# A nanobody against the helix and strand edge of elongation factor 1-beta

An asparagine projects from a helix of the target, elongation factor 1-beta from a Thermoprotei archaeon, and the loops of a 121-residue nanobody close around it. Beyond the helix, the site runs through an acidic loop to the edge of a strand. Every structure and every shift in binding described here is computed, and none has been checked by measurement.

Target sequence: MSGGRVLVVVKVYPESPEVSIEDLIERIKSVLPQNISLEKSEIEEIGFGIKILRAYIVMPEEYEGGTSDIENKLLSTEGVSQIEIEYVTRLPS

Starting nanobody: QVQLVESGGGLVQPGGSLRLSCAASGINFSFSSAGWYRQAPGKQRELVARSPADGSITYADSVKGRFTISRDNDKSTVYLQMNSLKPEDTAVYYCNIRYPDLSRRRAEHSWGQGTQVTVSS

Numbering is sequential along each chain and follows no antibody scheme. The asparagine is target Asn72, flanked by binder Phe31 from the loop CDR1 and by Pro100 and Leu102 from CDR3. Binder Arg98 hydrogen-bonds to the backbone of target Leu75, Thr77 and Val80. At the strand, binder Arg105 and Ala107 pair backbone to backbone with target Ile83 and Ser81. Each step changes the template, meaning the best design so far.

## The helix face and the strand edge

Step 1, Phe31Trp/Arg106Leu, sharply lowers predicted affinity with the starting template as the baseline. In the template, Phe31 lies against target Asn72, Lys73 and Ser76, and Arg106 against target Gln82. The variant cannot be placed reliably, so the larger ring and the lost charge both remain possible causes.

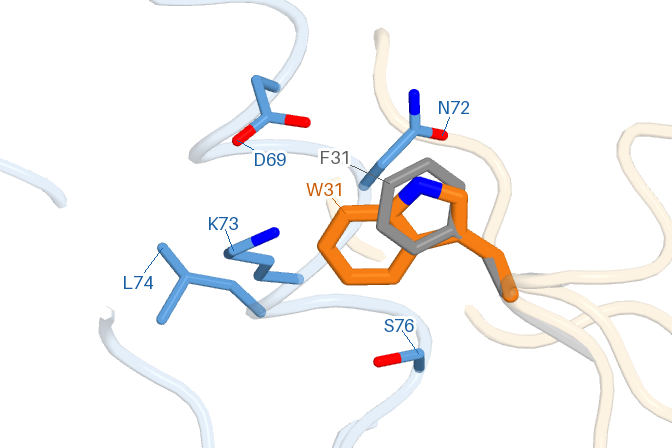
Phe31Trp beside target Asn72, Lys73 and Ser76, with the old side chain gray, the new one orange and target residues blue. Here and below, any dashes link polar atoms that lie close in one sampled model; the text follows the consensus of the predictions, so the two can differ.

In step 2, the Arg105His/Ala107Pro variant is dropped, as it is predicted to bind far worse. It has no dependable pose, but chemistry suggests why. Histidine is too short and too rarely charged to copy the salt bridge from binder Arg105 to target Glu71. Proline lacks an amide hydrogen and may disrupt backbone pairing with target Ser81.

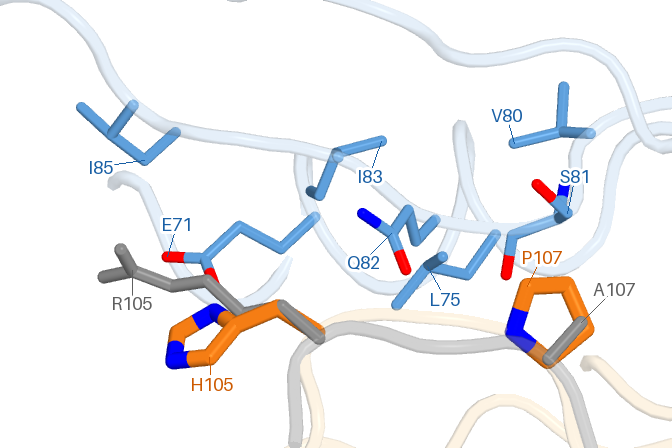
Arg105His/Ala107Pro beside target Glu71, Ser81, Ile83 and Ile85.

## CDR1 and its neighbors on the helix

The Asn28Asp variant of step 3, set against the template, is a stronger predicted binder and is carried forward. Neither side chain keeps a lasting contact with the target, although binder Arg106 gains a hydrogen bond to target Gln82. The effect of this CDR1 change is presumably indirect.

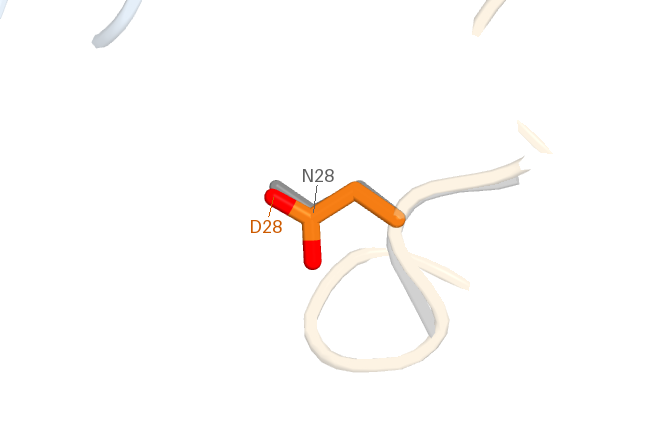
Asn28Asp, with no target residue near enough to be drawn.

Step 4, Phe31Met, lowers predicted affinity relative to the new template. Methionine still touches target Asn72, Lys73 and Ser76. Elsewhere, binder Ser33 gains a hydrogen bond to target Glu78, while binder Arg106 loses its bond to target Gln82. A flat, rigid ring may cover the helix better than a flexible chain does.

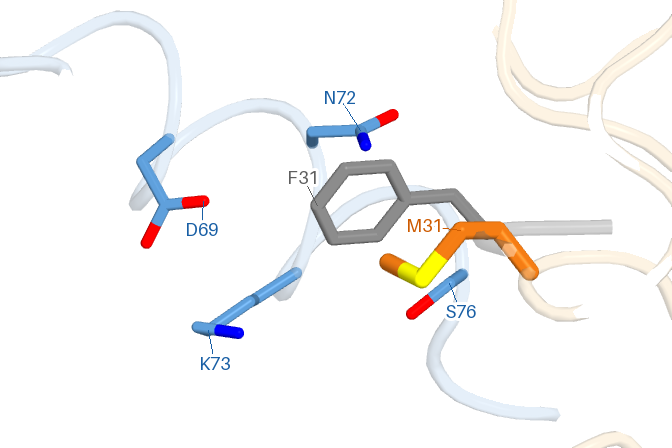
Phe31Met beside target Asp69, Asn72, Lys73 and Ser76.

The Phe31Thr/Pro100Ile variant of step 5 is discarded, with much poorer modelled binding. The short threonine makes no sustained contact, and the isoleucine keeps target Leu75 and Ser76 but loses Asn72. The nanobody shifts, and its Leu102 leaves target Ser68. Together the changes appear to loosen the enclosure around the asparagine.

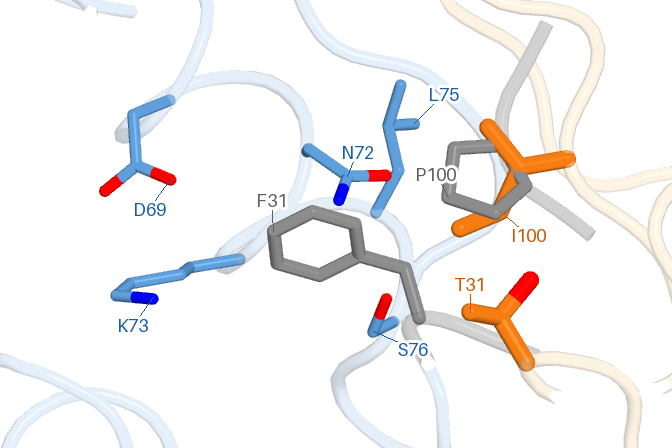
Phe31Thr/Pro100Ile beside target Asn72, Lys73, Leu75 and Ser76.

In step 6, Phe31Leu/Arg106Glu gives a far weaker predicted binder than the template. No trustworthy pose shows what becomes of the contacts with the helix and with target Gln82. Leucine offers less surface than phenylalanine, and glutamate brings negative charge toward an already acidic site, so either could contribute.

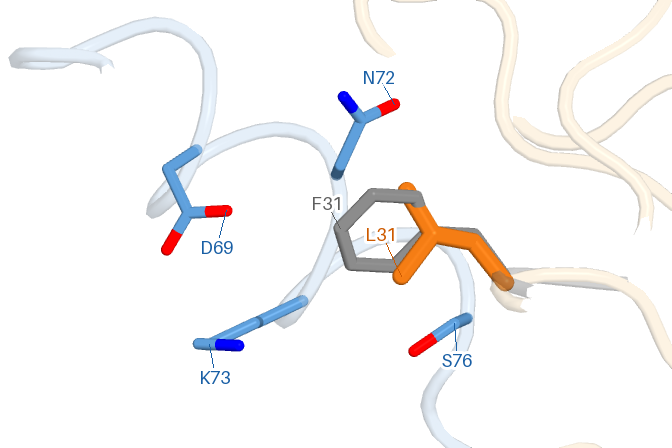
Phe31Leu beside target Asp69, Asn72, Lys73 and Ser76.

## CDR3 along the helix and its end

Step 7, Leu102Tyr, takes predicted affinity far below the template's. Binder Leu102 nestles among target Ser68, Glu71 and Asn72, whereas the variant finds no convincing placement. This stretch of helix probably suits a compact aliphatic group better than a long phenolic ring.

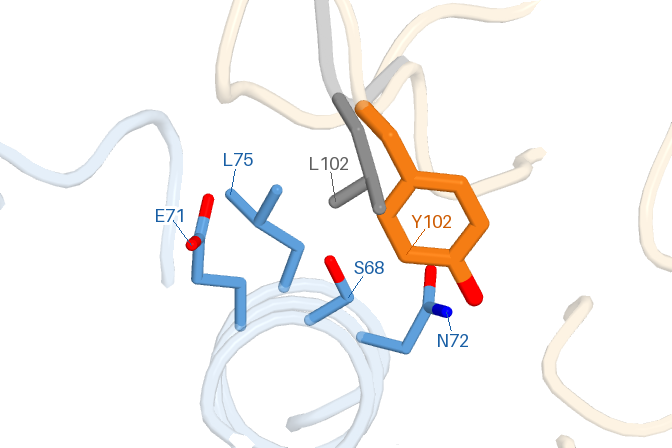
Leu102Tyr beside target Ser68, Glu71, Asn72 and Leu75.

The Arg98Asn/Asp101Tyr variant of step 8 is set aside, since it is expected to bind worse. In the template, Arg98 adds a salt bridge with target Glu15 to its backbone bonds, while Asp101 only grazes target Leu75. The variant sits differently, with its Asn98 on target Tyr13, Gln82, Ile83 and Glu84, and its Tyr101 around target Pro14, Pro17 and Ile50. Losing arginine's reach and charge may release the original pose.

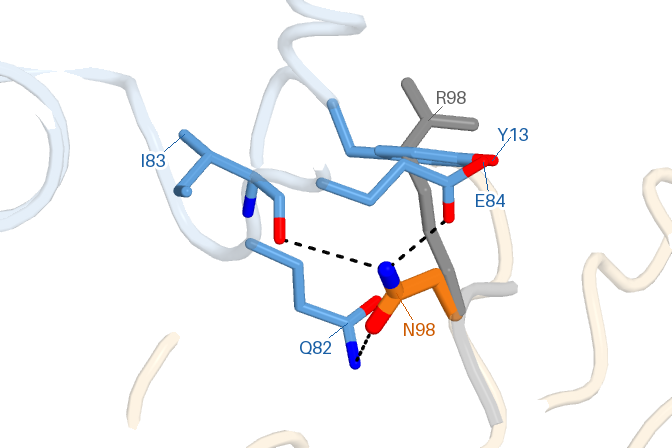
Arg98Asn with target Tyr13, Gln82, Ile83 and Glu84.

Step 9's Pro100Ala/Arg106Lys variant, compared with the template, is a weaker binder in the model. Of proline's target partners Asn72, Leu75 and Ser76, alanine retains only Leu75. Lysine still touches target Gln82 but makes no hydrogen bond. Binder Ala107 gains packing against target Ser81, yet binder Phe31 and Leu102 each lose part of their hold on the helix, which suggests that the loosening spreads.

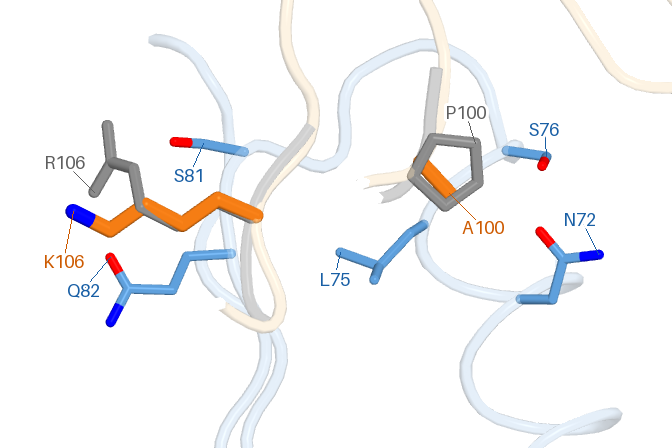
Pro100Ala/Arg106Lys beside target Asn72, Leu75, Ser76 and Gln82.

In step 10, Ala53Leu/Leu102Tyr greatly reduces computed affinity from the template's level. The nanobody takes another pose, with its Tyr102 away from the helix and against target Leu7, Tyr87 and Thr89. Position 53 in CDR2, previously unengaged, meets target Leu91. As in step 7, tyrosine seems poorly suited to the leucine's site.

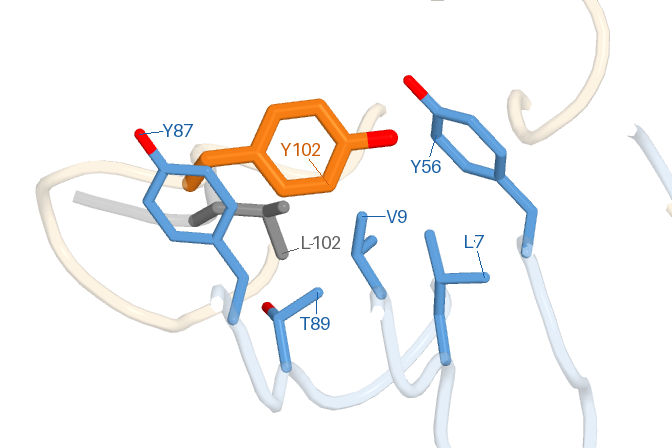
Leu102Tyr with target Leu7, Tyr87 and Thr89.

The Phe31Leu/Leu102Ile variant of step 11 is dropped for weaker predicted binding. Binder position 31 keeps only target Asn72, binder position 102 loses target Ser68, and binder Pro100 loses target Ser76. The hydrogen bond to target Gln82 also goes. Binder Ser33 and Arg50 gain polar contacts with target Glu78, apparently too little to make up for the thinner packing.

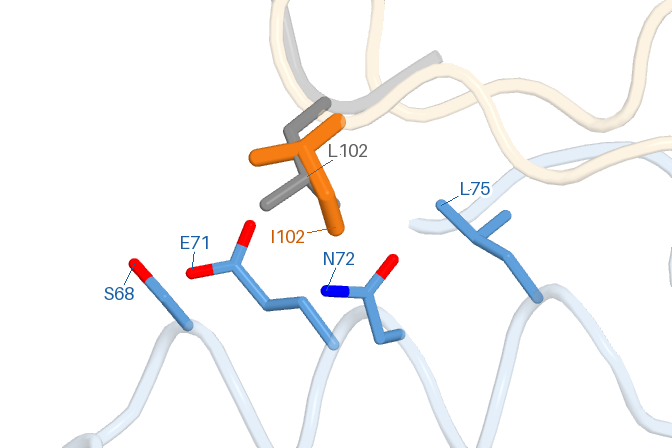
Leu102Ile beside target Ser68, Glu71, Asn72 and Leu75.

## The glutamates and the helix beside them

Step 12's Pro52Tyr/Arg105Lys variant, set against the template, is a stronger predicted binder, and both changes are carried forward. In CDR2, tyrosine rests on target Glu78, which proline scarcely reaches. Lysine gives up target Ile85 but preserves the Glu71 salt bridge and the Ile83 backbone bond, and it also lies along Glu71. Closer packing on either glutamate could account for the gain.

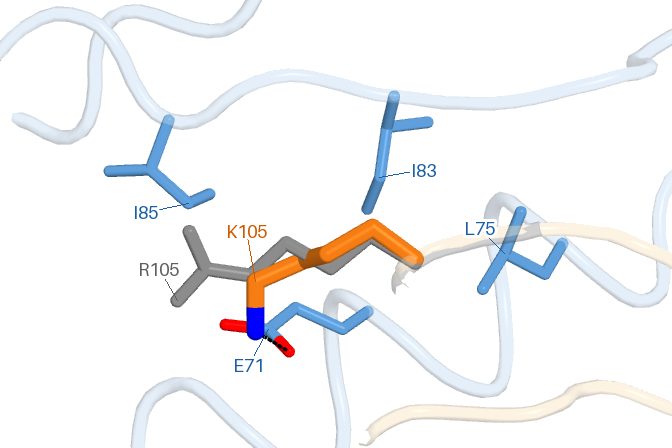
Arg105Lys beside target Glu71, Leu75, Ile83 and Ile85.

Step 13, Phe31Leu/His109Tyr, keeps predicted affinity near baseline, and the template stays unchanged. Leucine touches target Asn72 and Ser76, as Phe31 does in this template, though binder Pro100 loses target Asn72. In CDR3, tyrosine hydrogen-bonds to target Glu15, where histidine makes no stable contact. A gain and a loss may cancel, or both changes may be nearly neutral.

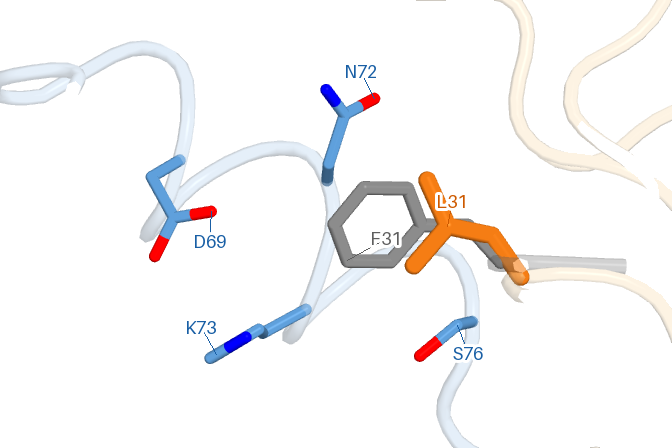
Phe31Leu with target Asp69, Asn72, Lys73 and Ser76.

The Phe31Asn variant of step 14 is not kept, because it is computed to bind worse. Packing against target Asn72 and Ser76 gives way to a backbone hydrogen bond with Ser76. Binder Pro100 and Leu102 also lose target Asn72 and Ser68, respectively. Although this helix face is polar, it seems to favor broad nonpolar cover over a small amide.

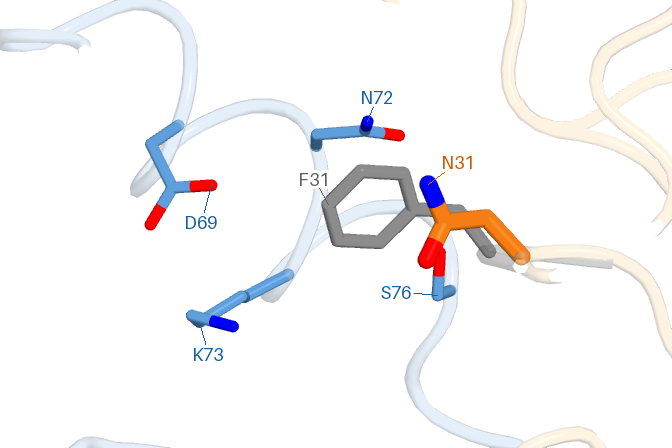
Phe31Asn beside target Asp69, Asn72, Lys73 and Ser76.

In step 15, Phe31Met/Leu102Ile makes a weaker predicted binder than the template. Methionine loses target Ser76, and isoleucine again misses target Ser68. Both replacements are hydrophobic, so shape probably matters: methionine has no ring, and isoleucine branches closer to the backbone than leucine does.

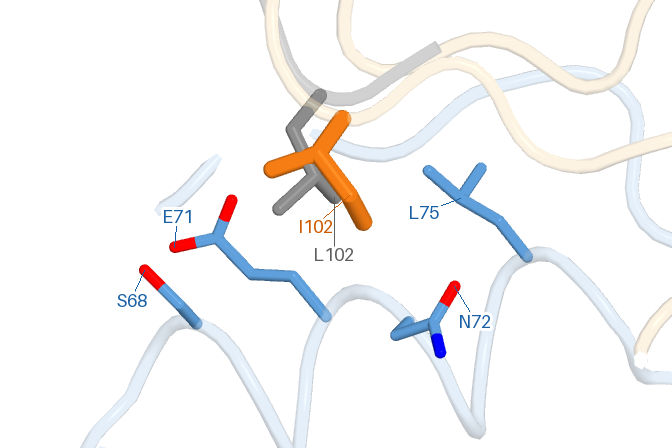
Leu102Ile with target Ser68, Glu71, Asn72 and Leu75.

Step 16, Arg98Tyr/Asp101Ser, lowers expected affinity steeply from the template's and leaves the pose uncertain. Tyrosine can reproduce neither arginine's salt bridge to target Glu15 nor its fan of hydrogen bonds to the target backbone. Binder Asp101 makes little contact, so position 98 is the likelier cause, although the aspartate could help shape CDR3.

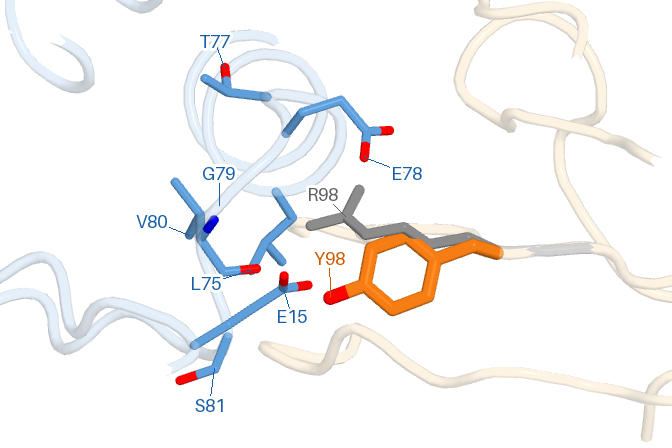
Arg98Tyr beside target Glu15, Leu75, Thr77, Glu78 and Val80.

The Tyr52Val/His109Tyr variant of step 17 is kept, as it is predicted to bind better than the template. Valine maintains contact with target Glu78, and the new tyrosine again hydrogen-bonds to target Glu15. Target Glu78 also gains a salt bridge from binder Arg50 and packing from binder Arg98. The smaller valine may make room for these arginines, but its share cannot be separated from the tyrosine's.

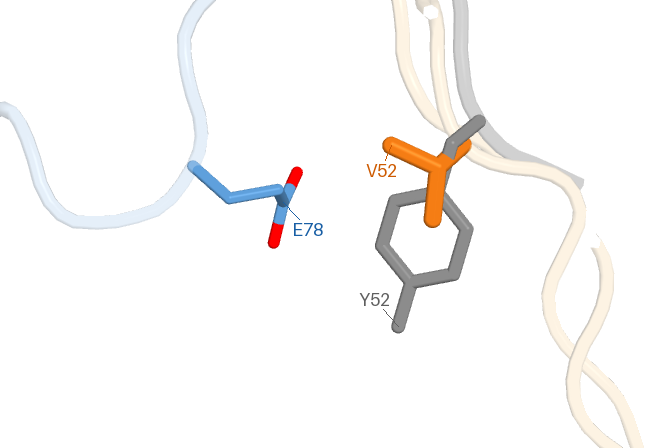
Tyr52Val beside target Glu78.

## The whole interface

The step 17 design is the best overall and is predicted to bind far better than the start, with a confidently modelled interface. Relative to the starting nanobody, it carries Asn28Asp/Pro52Val/Arg105Lys/His109Tyr.

Final nanobody: QVQLVESGGGLVQPGGSLRLSCAASGIDFSFSSAGWYRQAPGKQRELVARSVADGSITYADSVKGRFTISRDNDKSTVYLQMNSLKPEDTAVYYCNIRYPDLSRKRAEYSWGQGTQVTVSS

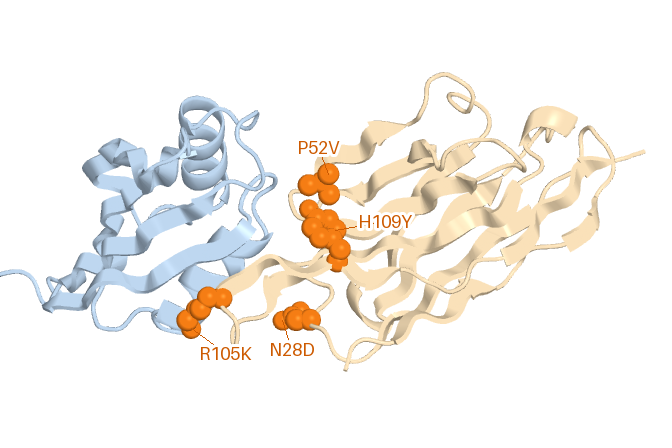
The final complex, with the target pale blue, the binder pale orange and side chains that differ from the start as orange spheres.

On the helix, the predictions favor closely fitted nonpolar side chains around target Asn72: binder Phe31, Pro100 and Leu102. At the helix end they favor binder Arg98, long and charged enough to engage both the target backbone and target Glu15. Along the strand they favor intact backbone pairing at binder positions 105 and 107, a positive charge at 105 for target Glu71, and binder Arg106 against target Gln82.

The predicted gains lie around this core. Favored designs surround target Glu78 with binder Ser33, Arg50 and Val52, and offer target Glu15 a hydrogen bond from binder Tyr109, though the changes at binder positions 52, 105 and 109 come only in pairs. Binder Asp28 is favored without any direct contact.

The predictions argue against flexible or small polar residues at binder position 31 and against tyrosine at 102. On the less direct evidence of paired changes, they also disfavor replacing Arg98 or Pro100, and placing tryptophan at 31, isoleucine at 102, histidine at 105, leucine or glutamate at 106, or proline at 107.